# Minibinder mutations against a PaaX-like C-terminal domain

Target, the PaaX-like C-terminal domain-containing transcriptional repressor from Enterobacterales: MEECWHLTEQNEMYEAFIALFRPLLPLLRDCDPSELTPDRCFQIQLLLIHFYRRVVLKDPLLPEELLPAHWAGQTARQLCINIYQRVSPGALAFVSER

Starting binder, 79 residues: EDALADFIEDIVERRFPKAYRRYRRRHGGGRRDPSPLPTLAIAAVIEDAEDVEEFEEDDEELRPLYEYARDFFDRLLGR

Predicted complex (target, then binder):
Amino acid sequence: MEECWHLTEQNEMYEAFIALFRPLLPLLRDCDPSELTPDRCFQIQLLLIHFYRRVVLKDPLLPEELLPAHWAGQTARQLCINIYQRVSPGALAFVSER
Amino acid sequence: EDALADFIEDIVERRFPKAYRRYRRRHGGGRRDPSPLPTLAIAAVIEDAEDVEEFEEDDEELRPLYEYARDFFDRLLGR
Repeated sequence: MEECWHLTEQNEMYEAFIALFRPLLPLLRDCDPSELTPDRCFQIQLLLIHFYRRVVLKDPLLPEELLPAHWAGQTARQLCINIYQRVSPGALAFVSER
Repeated sequence: EDALADFIEDIVERRFPKAYRRYRRRHGGGRRDPSPLPTLAIAAVIEDAEDVEEFEEDDEELRPLYEYARDFFDRLLGR
């Protein structure tokens, strides 16, 4: 199958990733610091990379000029980074405690 | 309220239903106890989730998963 023929499908996968993880940002911002435990940080980080890598590894990474309108890849990338930056300290603590 | 734990459980239940059912049977089907370890997401992200492995050397298994994620995000951030 040709890689370029799946750009609409690829964008829908980015949109699905966004829909799955965007609700997490307010939870992380609003939670009591005691709720963001190392085990939860590790699990969130693990889920985050599992879903993101399955989308991004199928992305042919075309130049912006070739992308469809409303390409969600940049939004998905920024969301992924924002969540990672919030949970990565706790995830490190989790693996360091064990 | 335990919204973060609910978020994790909801994702695993929806996206890895076989792994979720297996985990709940082995670690607390019908019980309110938190899982004995934060293994719910770990079991789910093992490829295909059909094989929930025992975590005999948890530190070694978990550390490679953490390091993979760190390396991935370092590349994503241009580091």

The site was mostly helical. Binder helix 1 lay against target Leu20, Phe21, Leu24, Leu27 and Phe51, and helix 3 crossed target Gln43 to His50. Helix 4 ran from target Phe94 and Val95, past Ile49 and Arg53, to Ile81.

All structures and binding outcomes here were computed, not measured. Each step was compared with the baseline, the best design up to then. Mutations are always in the binder, and the residues they touched belong to the target.

## Step 1: Leu4Ile + Leu37Ser + Tyr66Leu

Leu4 touched target Leu27, Cys31 and Leu36; Tyr66 touched Gln45, Ala91, Leu92 and Val95; Leu37 had no stable partner. The mutant was predicted to attach less firmly and was dropped. Ile4 traded Leu27 for Arg40, and Leu66 traded Gln45 for Phe42. Either may have fitted its hydrophobic patch less well.

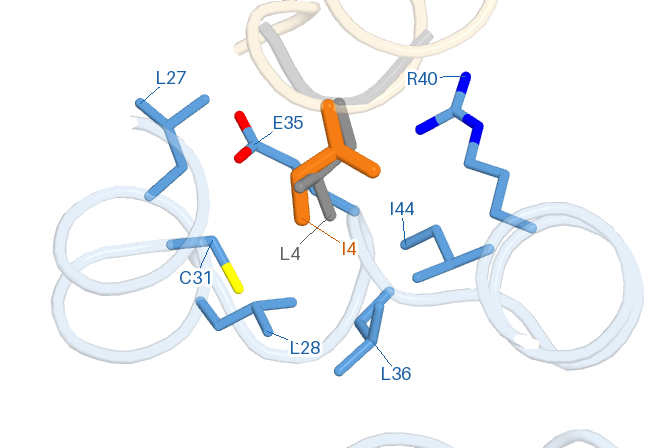
Leu4Ile near target Leu27, Cys31, Leu36 and Arg40, with the old side chain gray, the new one orange and target residues blue. Only one of the repeated predictions is pictured each time, with dashes for its possible hydrogen bonds; only those that persist from model to model count as bonds in the text.

## Step 2: Arg14Tyr + Tyr66Lys + Tyr68Ser

Arg14 grazed target Leu20, Tyr66 lay on the Val95 patch, and Tyr68 rested on Ile49 and Arg53. The set appeared to compromise predicted binding severely. Tyr14 gained Leu20, but neither Lys66 nor Ser68 held a contact. Removing both rings probably left nonpolar target surface uncovered.

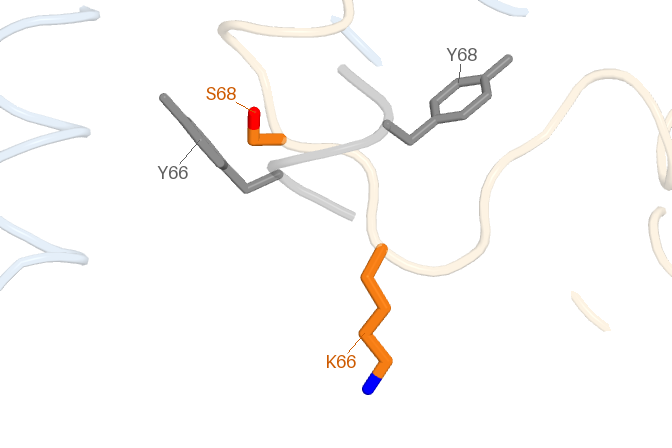
Tyr66Lys + Tyr68Ser, with the old binder laid onto the new pose and no target residue near enough to draw.

## Step 3: Phe7Met + Ile8Leu + Tyr66Trp

Phe7 touched target Phe21, Leu24 and Leu27, Ile8 touched Arg40, Gln43 and Ile44, and Tyr66 touched the Val95 patch. With these mutations in place, predicted binding fell sharply. The binder could not be placed reliably, so contacts offered no explanation. Keeping the side chains hydrophobic was evidently not enough.

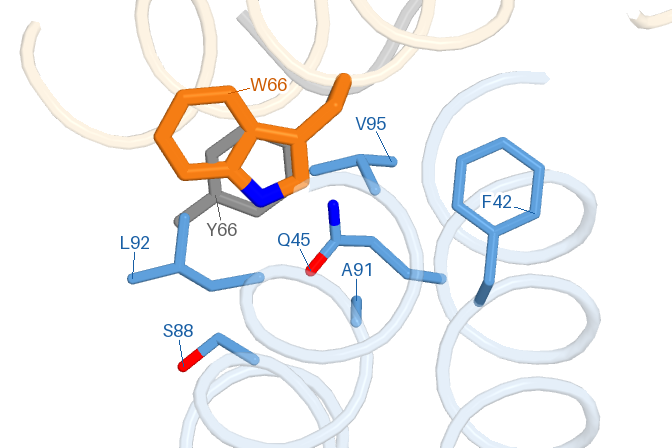
Tyr66Trp with target Gln45, Ala91, Leu92 and Val95.

## Step 4: Pro38Tyr + Asp59Ser + Arg70Trp

Pro38 brushed target Asp39 and Gln43, Asp59 lay against Arg98, and Arg70 brushed Tyr84. Taken together, the mutations strongly disfavored modelled binding. Neither new ring found real packing, and Ser59 lost Arg98. These small differences explained little, though proline may have been holding the binder's loop in shape.

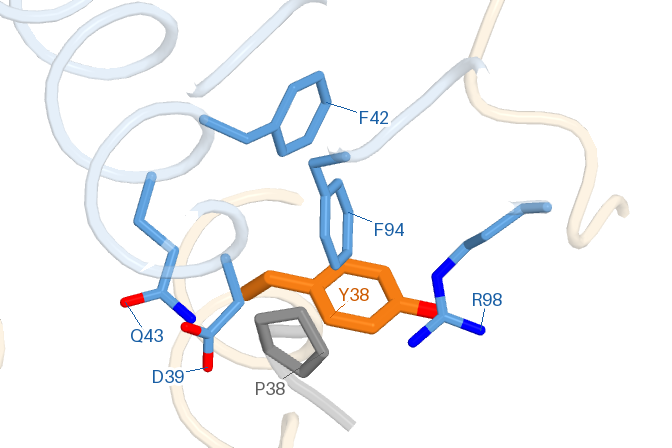
Pro38Tyr near target Asp39, Phe42 and Gln43.

## Step 5: Asp2Ser + Asp59Glu + Phe72Asn

Asp2 formed a salt bridge with target Arg40, Asp59 touched Arg98, and Phe72 covered Ile49, Tyr52, Arg53 and Val56. The combination scarcely moved predicted binding, and the baseline stayed. Ser2 hydrogen-bonded to Arg40 and Asn72 to Arg53, while Glu59 lost its partner. The polar bonds may have offset the lost packing.

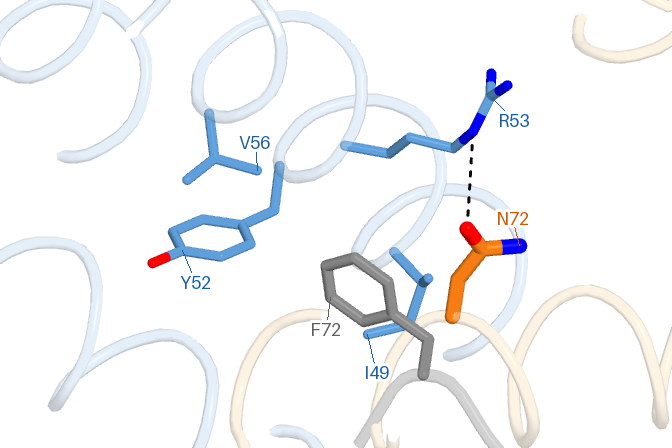
Phe72Asn with target Ile49, Tyr52, Arg53 and Val56.

## Step 6: Glu1Asp + Glu47Lys + Ala49Glu

None of the three original residues had a lasting target contact. The mutant was predicted to bind more tightly and became the baseline. The replacements had no lasting contacts either, although binder Ile46 gained target Leu47. Contacts left the gain largely unexplained, but an acid at 49 might suit nearby target Arg53 and Arg54.

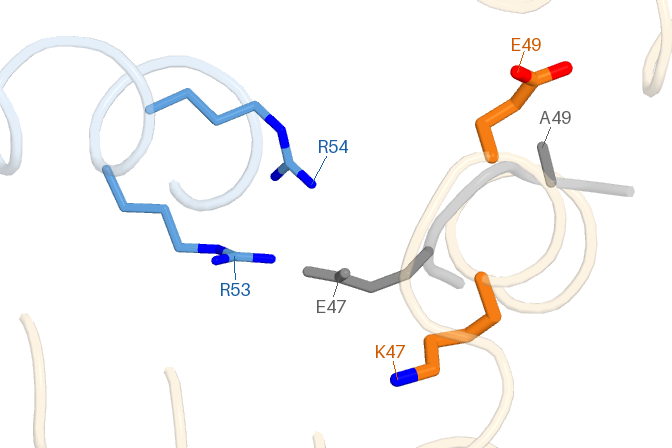
Glu47Lys + Ala49Glu with target Arg53 and Arg54.

## Step 7: Leu62Glu + Arg70Lys

Leu62 sat on target Phe42 and Phe94, and Arg70 skimmed Tyr84. Carrying this pair, the binder was expected to attach less firmly. Glu62 kept both partners and added a salt bridge to Arg98, while Lys70 remained marginal. Holding a charge against two aromatic rings probably cost more than the bridge returned.

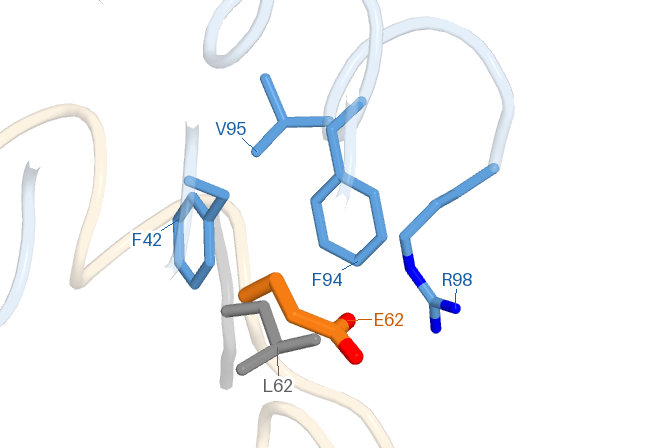
Leu62Glu with target Phe42, Phe94 and Arg98.

## Step 8: Phe7Leu + Leu65Tyr + Leu76Phe

Phe7 touched target Phe21, Pro23, Leu24 and Leu27; Leu65 touched Leu46; Leu76 touched Tyr52, Arg77 and Ile81. The set appeared to weaken computed binding. Leu7 lost Phe21, Tyr65 added Phe42, and Phe76 shifted to Val56 and Leu57, keeping its backbone bond to Arg77. The new packing apparently did not replace the old.

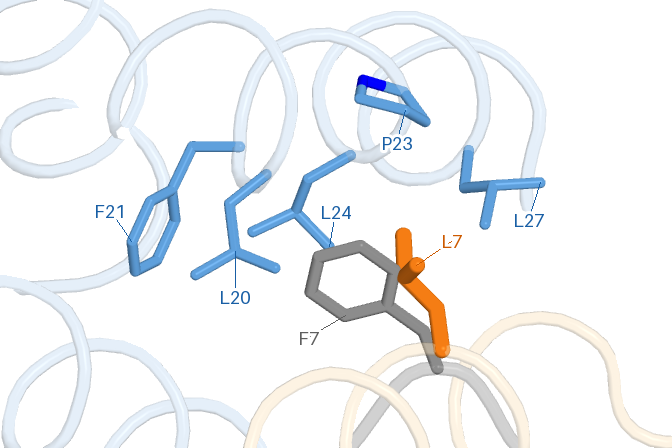
Phe7Leu with target Phe21, Pro23, Leu24 and Leu27.

## Step 9: Ile8Trp + Val12Tyr + Arg63Lys

Ile8 touched target Gln43, Ile44 and Leu47, Val12 touched Leu47, and Arg63 hydrogen-bonded to the Val95 backbone. With these changes, predicted binding dropped steeply. Trp8 added Arg40, but Tyr12 and Lys63 lost their partners, and binder Phe7 left target Leu27. The bulky rings may have displaced helix 1.

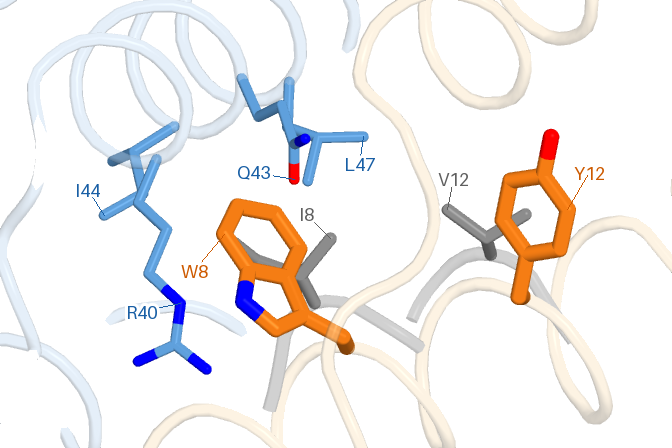
Ile8Trp + Val12Tyr with target Arg40, Gln43, Ile44 and Leu47.

## Step 10: Glu50Pro + Leu62Phe + Phe72Ile

Glu50 had no stable partner, Leu62 touched target Phe42 and Phe94, and Phe72 spanned Ile49 to Val56. As a group, the mutations looked neutral for predicted binding and were not kept. Pro50 made no contact, Phe62 added Arg98, and Ile72 retained only Ile49 and Arg53. As in step 5, the ring at 72 seemed dispensable.

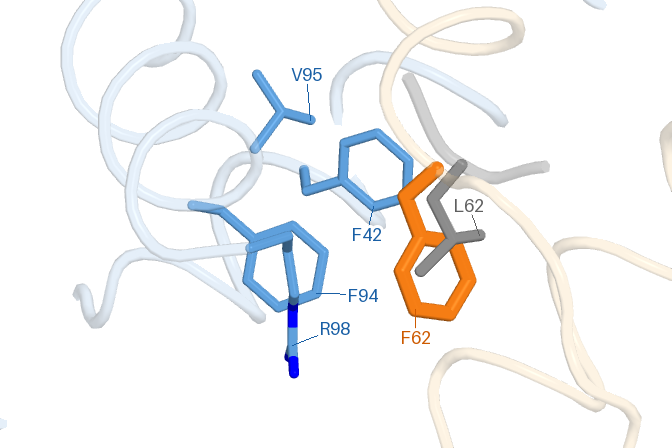
Leu62Phe with target Phe42, Phe94 and Arg98.

## Step 11: Asp2Glu + Leu37Glu + Leu76Met

Asp2 paired with target Arg40, Leu37 grazed Gln43, and Leu76 touched Tyr52, Arg77 and Ile81. The combination greatly impaired modelled binding. Met76 kept leucine's contacts, but Glu2 lost the salt bridge. Glu37 sat near target Asp39, and binder Asp1 near target Glu35, so repulsion between acids was a plausible cause.

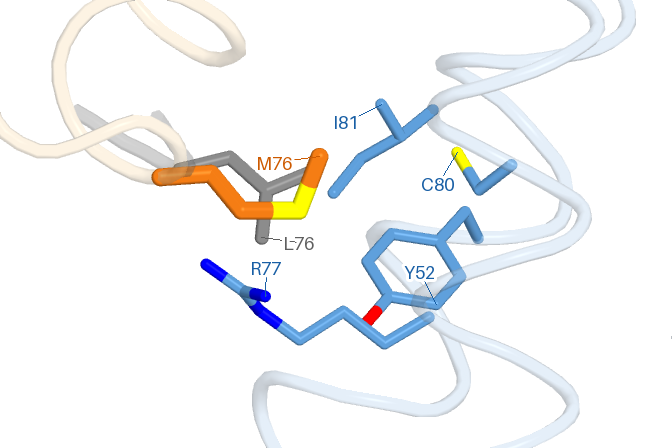
Leu76Met with target Tyr52, Arg77 and Ile81.

## Step 12: Tyr68Trp + Leu77Val

Tyr68 lay on target Ile49 and Arg53, and Leu77 on Ile81. This sequence was predicted to bind more tightly and became the baseline. Trp68 kept both partners and reached His50, while Val77 kept Ile81. Binder Glu49 also gained target His50, and binder Arg63 bonded to target Ser96. The broader ring probably helped, though it was not tested alone.

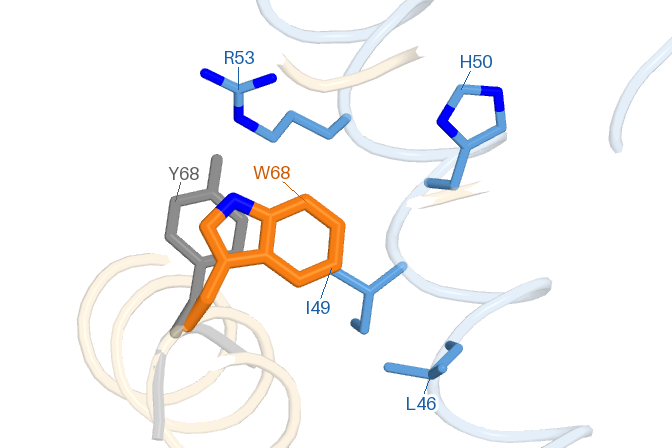
Tyr68Trp with target Ile49, His50 and Arg53.

## Step 13: Arg63Glu + Tyr66Val + Val77Gln

Arg63 hydrogen-bonded to target Val95 and Ser96, Tyr66 touched Phe42, Gln45, Ala91, Leu92 and Val95, and Val77 touched Ile81. The mutant was expected to attach far less firmly. Glu63 lost both bonds, Val66 lost Gln45 and Ala91, and Gln77 stayed on Ile81. Valine was probably too short to fill tyrosine's place.

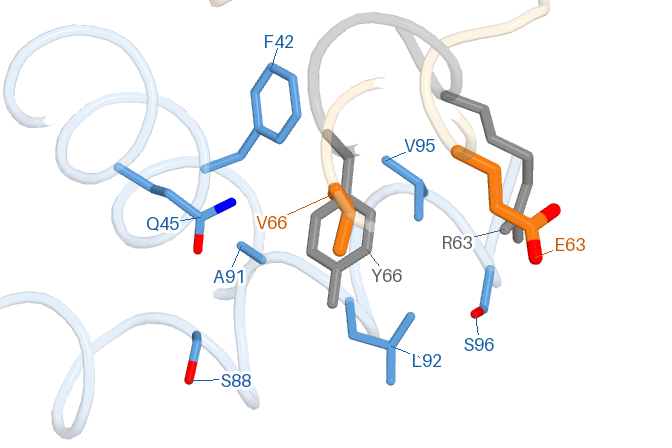
Tyr66Val + Arg63Glu with target Gln45, Ala91, Val95 and Ser96.

## Step 14: Val12Ser + Pro38Leu

Val12 rested on target Leu47, and Pro38 brushed Gln43. The pair appeared to reduce predicted binding. Ser12 lost its contact, while Leu38 reached Phe42, Gln43 and Phe94. Binder Thr39 lost target Phe42, and binder Arg15 came near the like-charged target Arg54. Replacing proline may again have disturbed the loop.

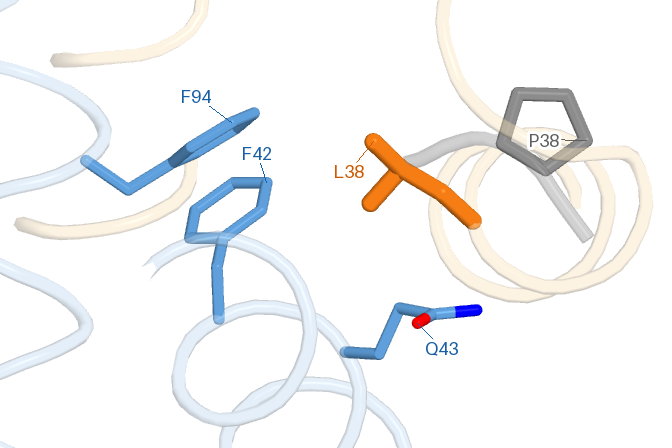
Pro38Leu with target Phe42, Gln43 and Phe94, the old binder laid onto the new pose.

## Step 15: Ile11Met + Phe16Trp

Ile11 touched target Leu20, Phe21, Leu47 and Phe51, and Phe16 touched Phe51. With both mutations in place, computed binding fell. Met11 kept its partners, but Trp16 moved to Leu47 and His50. Binder Glu49 and Glu50 lost interactions with target His50, suggesting that the larger ring crowded them.

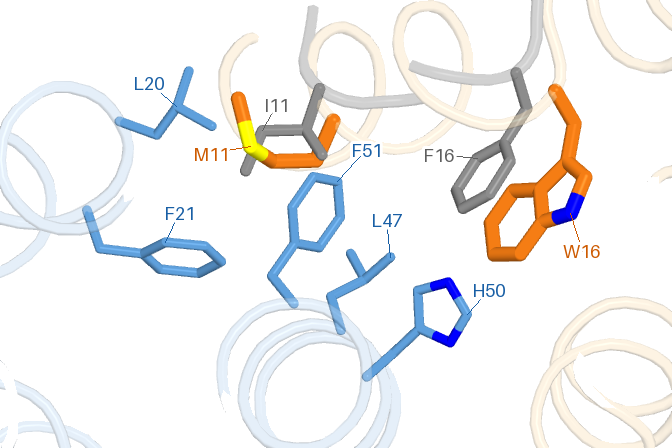
Ile11Met + Phe16Trp with target Leu47, His50 and Phe51.

## Step 16: Lys47Ala + Ala69Ser

Lys47 had no steady partner, and Ala69 sat against target Gln45 and Ile49. Together, the mutations appeared neutral in the prediction, leaving the baseline unchanged. Ala47 made no contact, while Ser69 hydrogen-bonded to Gln45 and kept Ile49. Serine was presumably small enough to fit, and the lysine from step 6 seemed inessential.

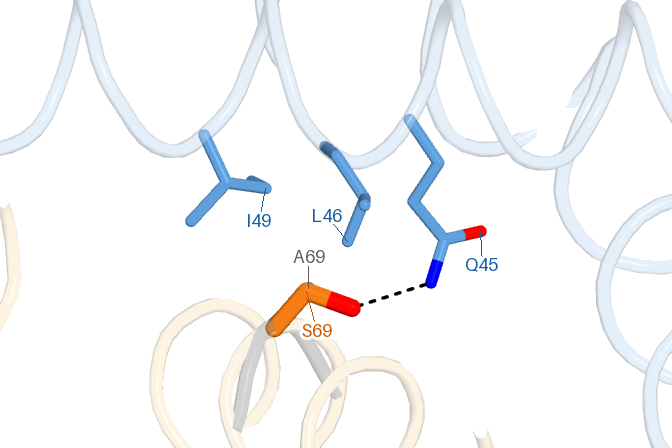
Ala69Ser with target Gln45, Leu46 and Ile49.

## Step 17: Leu37Asn + Ile42Leu + Glu50Leu

Leu37 grazed target Gln43, and Ile42 touched Gln43 and Leu47. Glu50 by now hydrogen-bonded to His50 and formed salt bridges with Arg53 and Arg54. The set badly impaired predicted binding. Leu42 kept its partners, Asn37 grazed Phe94, and Leu50 only skimmed Arg53. Losing the bridges, which had been absent when Pro50 was tolerated, probably contributed. Binder Leu4 also lost much of its packing.

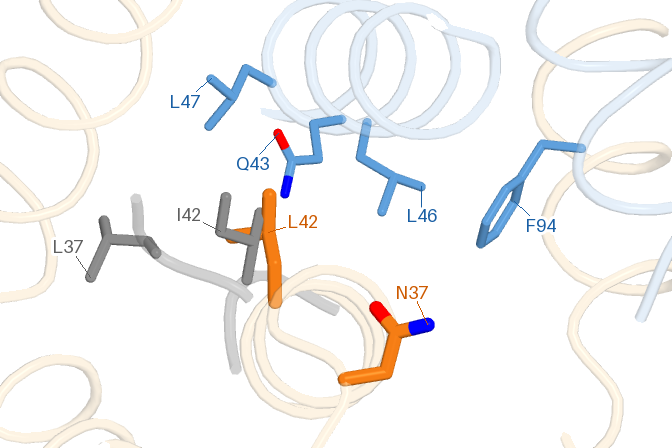
Ile42Leu + Leu37Asn with target Gln43, Leu47 and Phe94.

## Step 18: Ile11Val + Gly78Leu

Ile11 touched target Leu20, Phe21, Leu47 and Phe51, while Gly78 had no stable contact. The mutant was predicted to bind about as tightly and was not adopted. Val11 lost only Phe21, and Leu78 found no partner. A smaller branched side chain apparently covered enough of this patch.

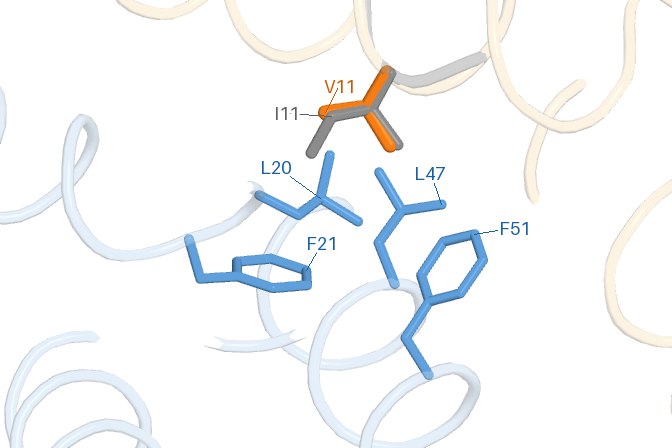
Ile11Val with target Leu20, Phe21, Leu47 and Phe51.

## Step 19: Ala3Val + Arg15His + Leu37Ile

Ala3 brushed target Leu27, Arg15 lay on Phe51, and Leu37 brushed Gln43. The binder was expected to attach with similar firmness, so the baseline stood. Val3 settled on Leu27, His15 kept Phe51, and Ile37 stayed marginal. Binder Val12 lost target Leu47, so small gains and losses may have cancelled.

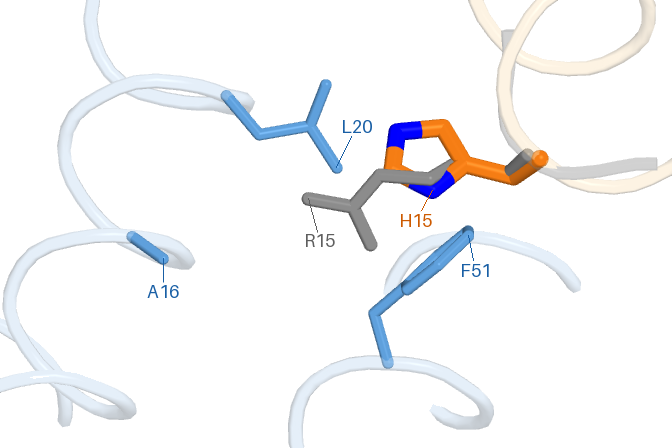
Arg15His with target Ala16, Leu20 and Phe51.

## Final design

The best design came from step 12 and carried Glu1Asp + Glu47Lys + Ala49Glu + Tyr68Trp + Leu77Val. It was predicted to bind far better than the starting binder, with a confidently modelled interface.

Final sequence: DDALADFIEDIVERRFPKAYRRYRRRHGGGRRDPSPLPTLAIAAVIKDEEDVEEFEEDDEELRPLYEWARDFFDRLVGR

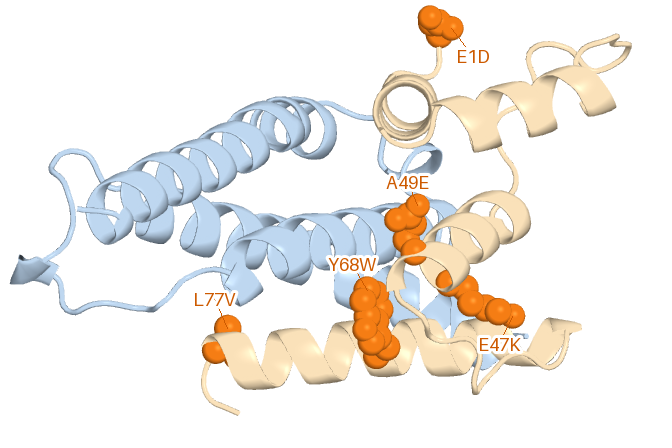
The whole final complex, with the target pale blue, the binder pale orange and side chains that differ from the start as orange spheres.

## What the predictions favored

Mutations always came in groups, so these preferences are inferences. On binder helix 1, the predictions favored Leu4, Phe7, Ile8, Val12 and isoleucine or valine at 11, covering the target's nonpolar surface around Phe21, Leu27, Ile44 and Leu47.

On helix 4, they favored Tyr66 against target Ala91, Leu92 and Val95; every set that replaced it did worse. They also favored Trp68 across target Ile49, His50 and Arg53, leucine or phenylalanine at 62, Arg63, Leu76 and a small residue at 69. Position 72 was more forgiving.

Binder Glu49 and Glu50 suited the target's basic Arg53 and Arg54 region, both forming salt bridges in the final model. Binder position 2 suited a short polar side chain bonding to target Arg40.

The predictions argued against added acids near target Glu35 and Asp39, and against a charge on target Phe42 and Phe94. In the binder, they disfavored larger rings at 8, 12 or 16, polar residues at 37, and replacing Pro38.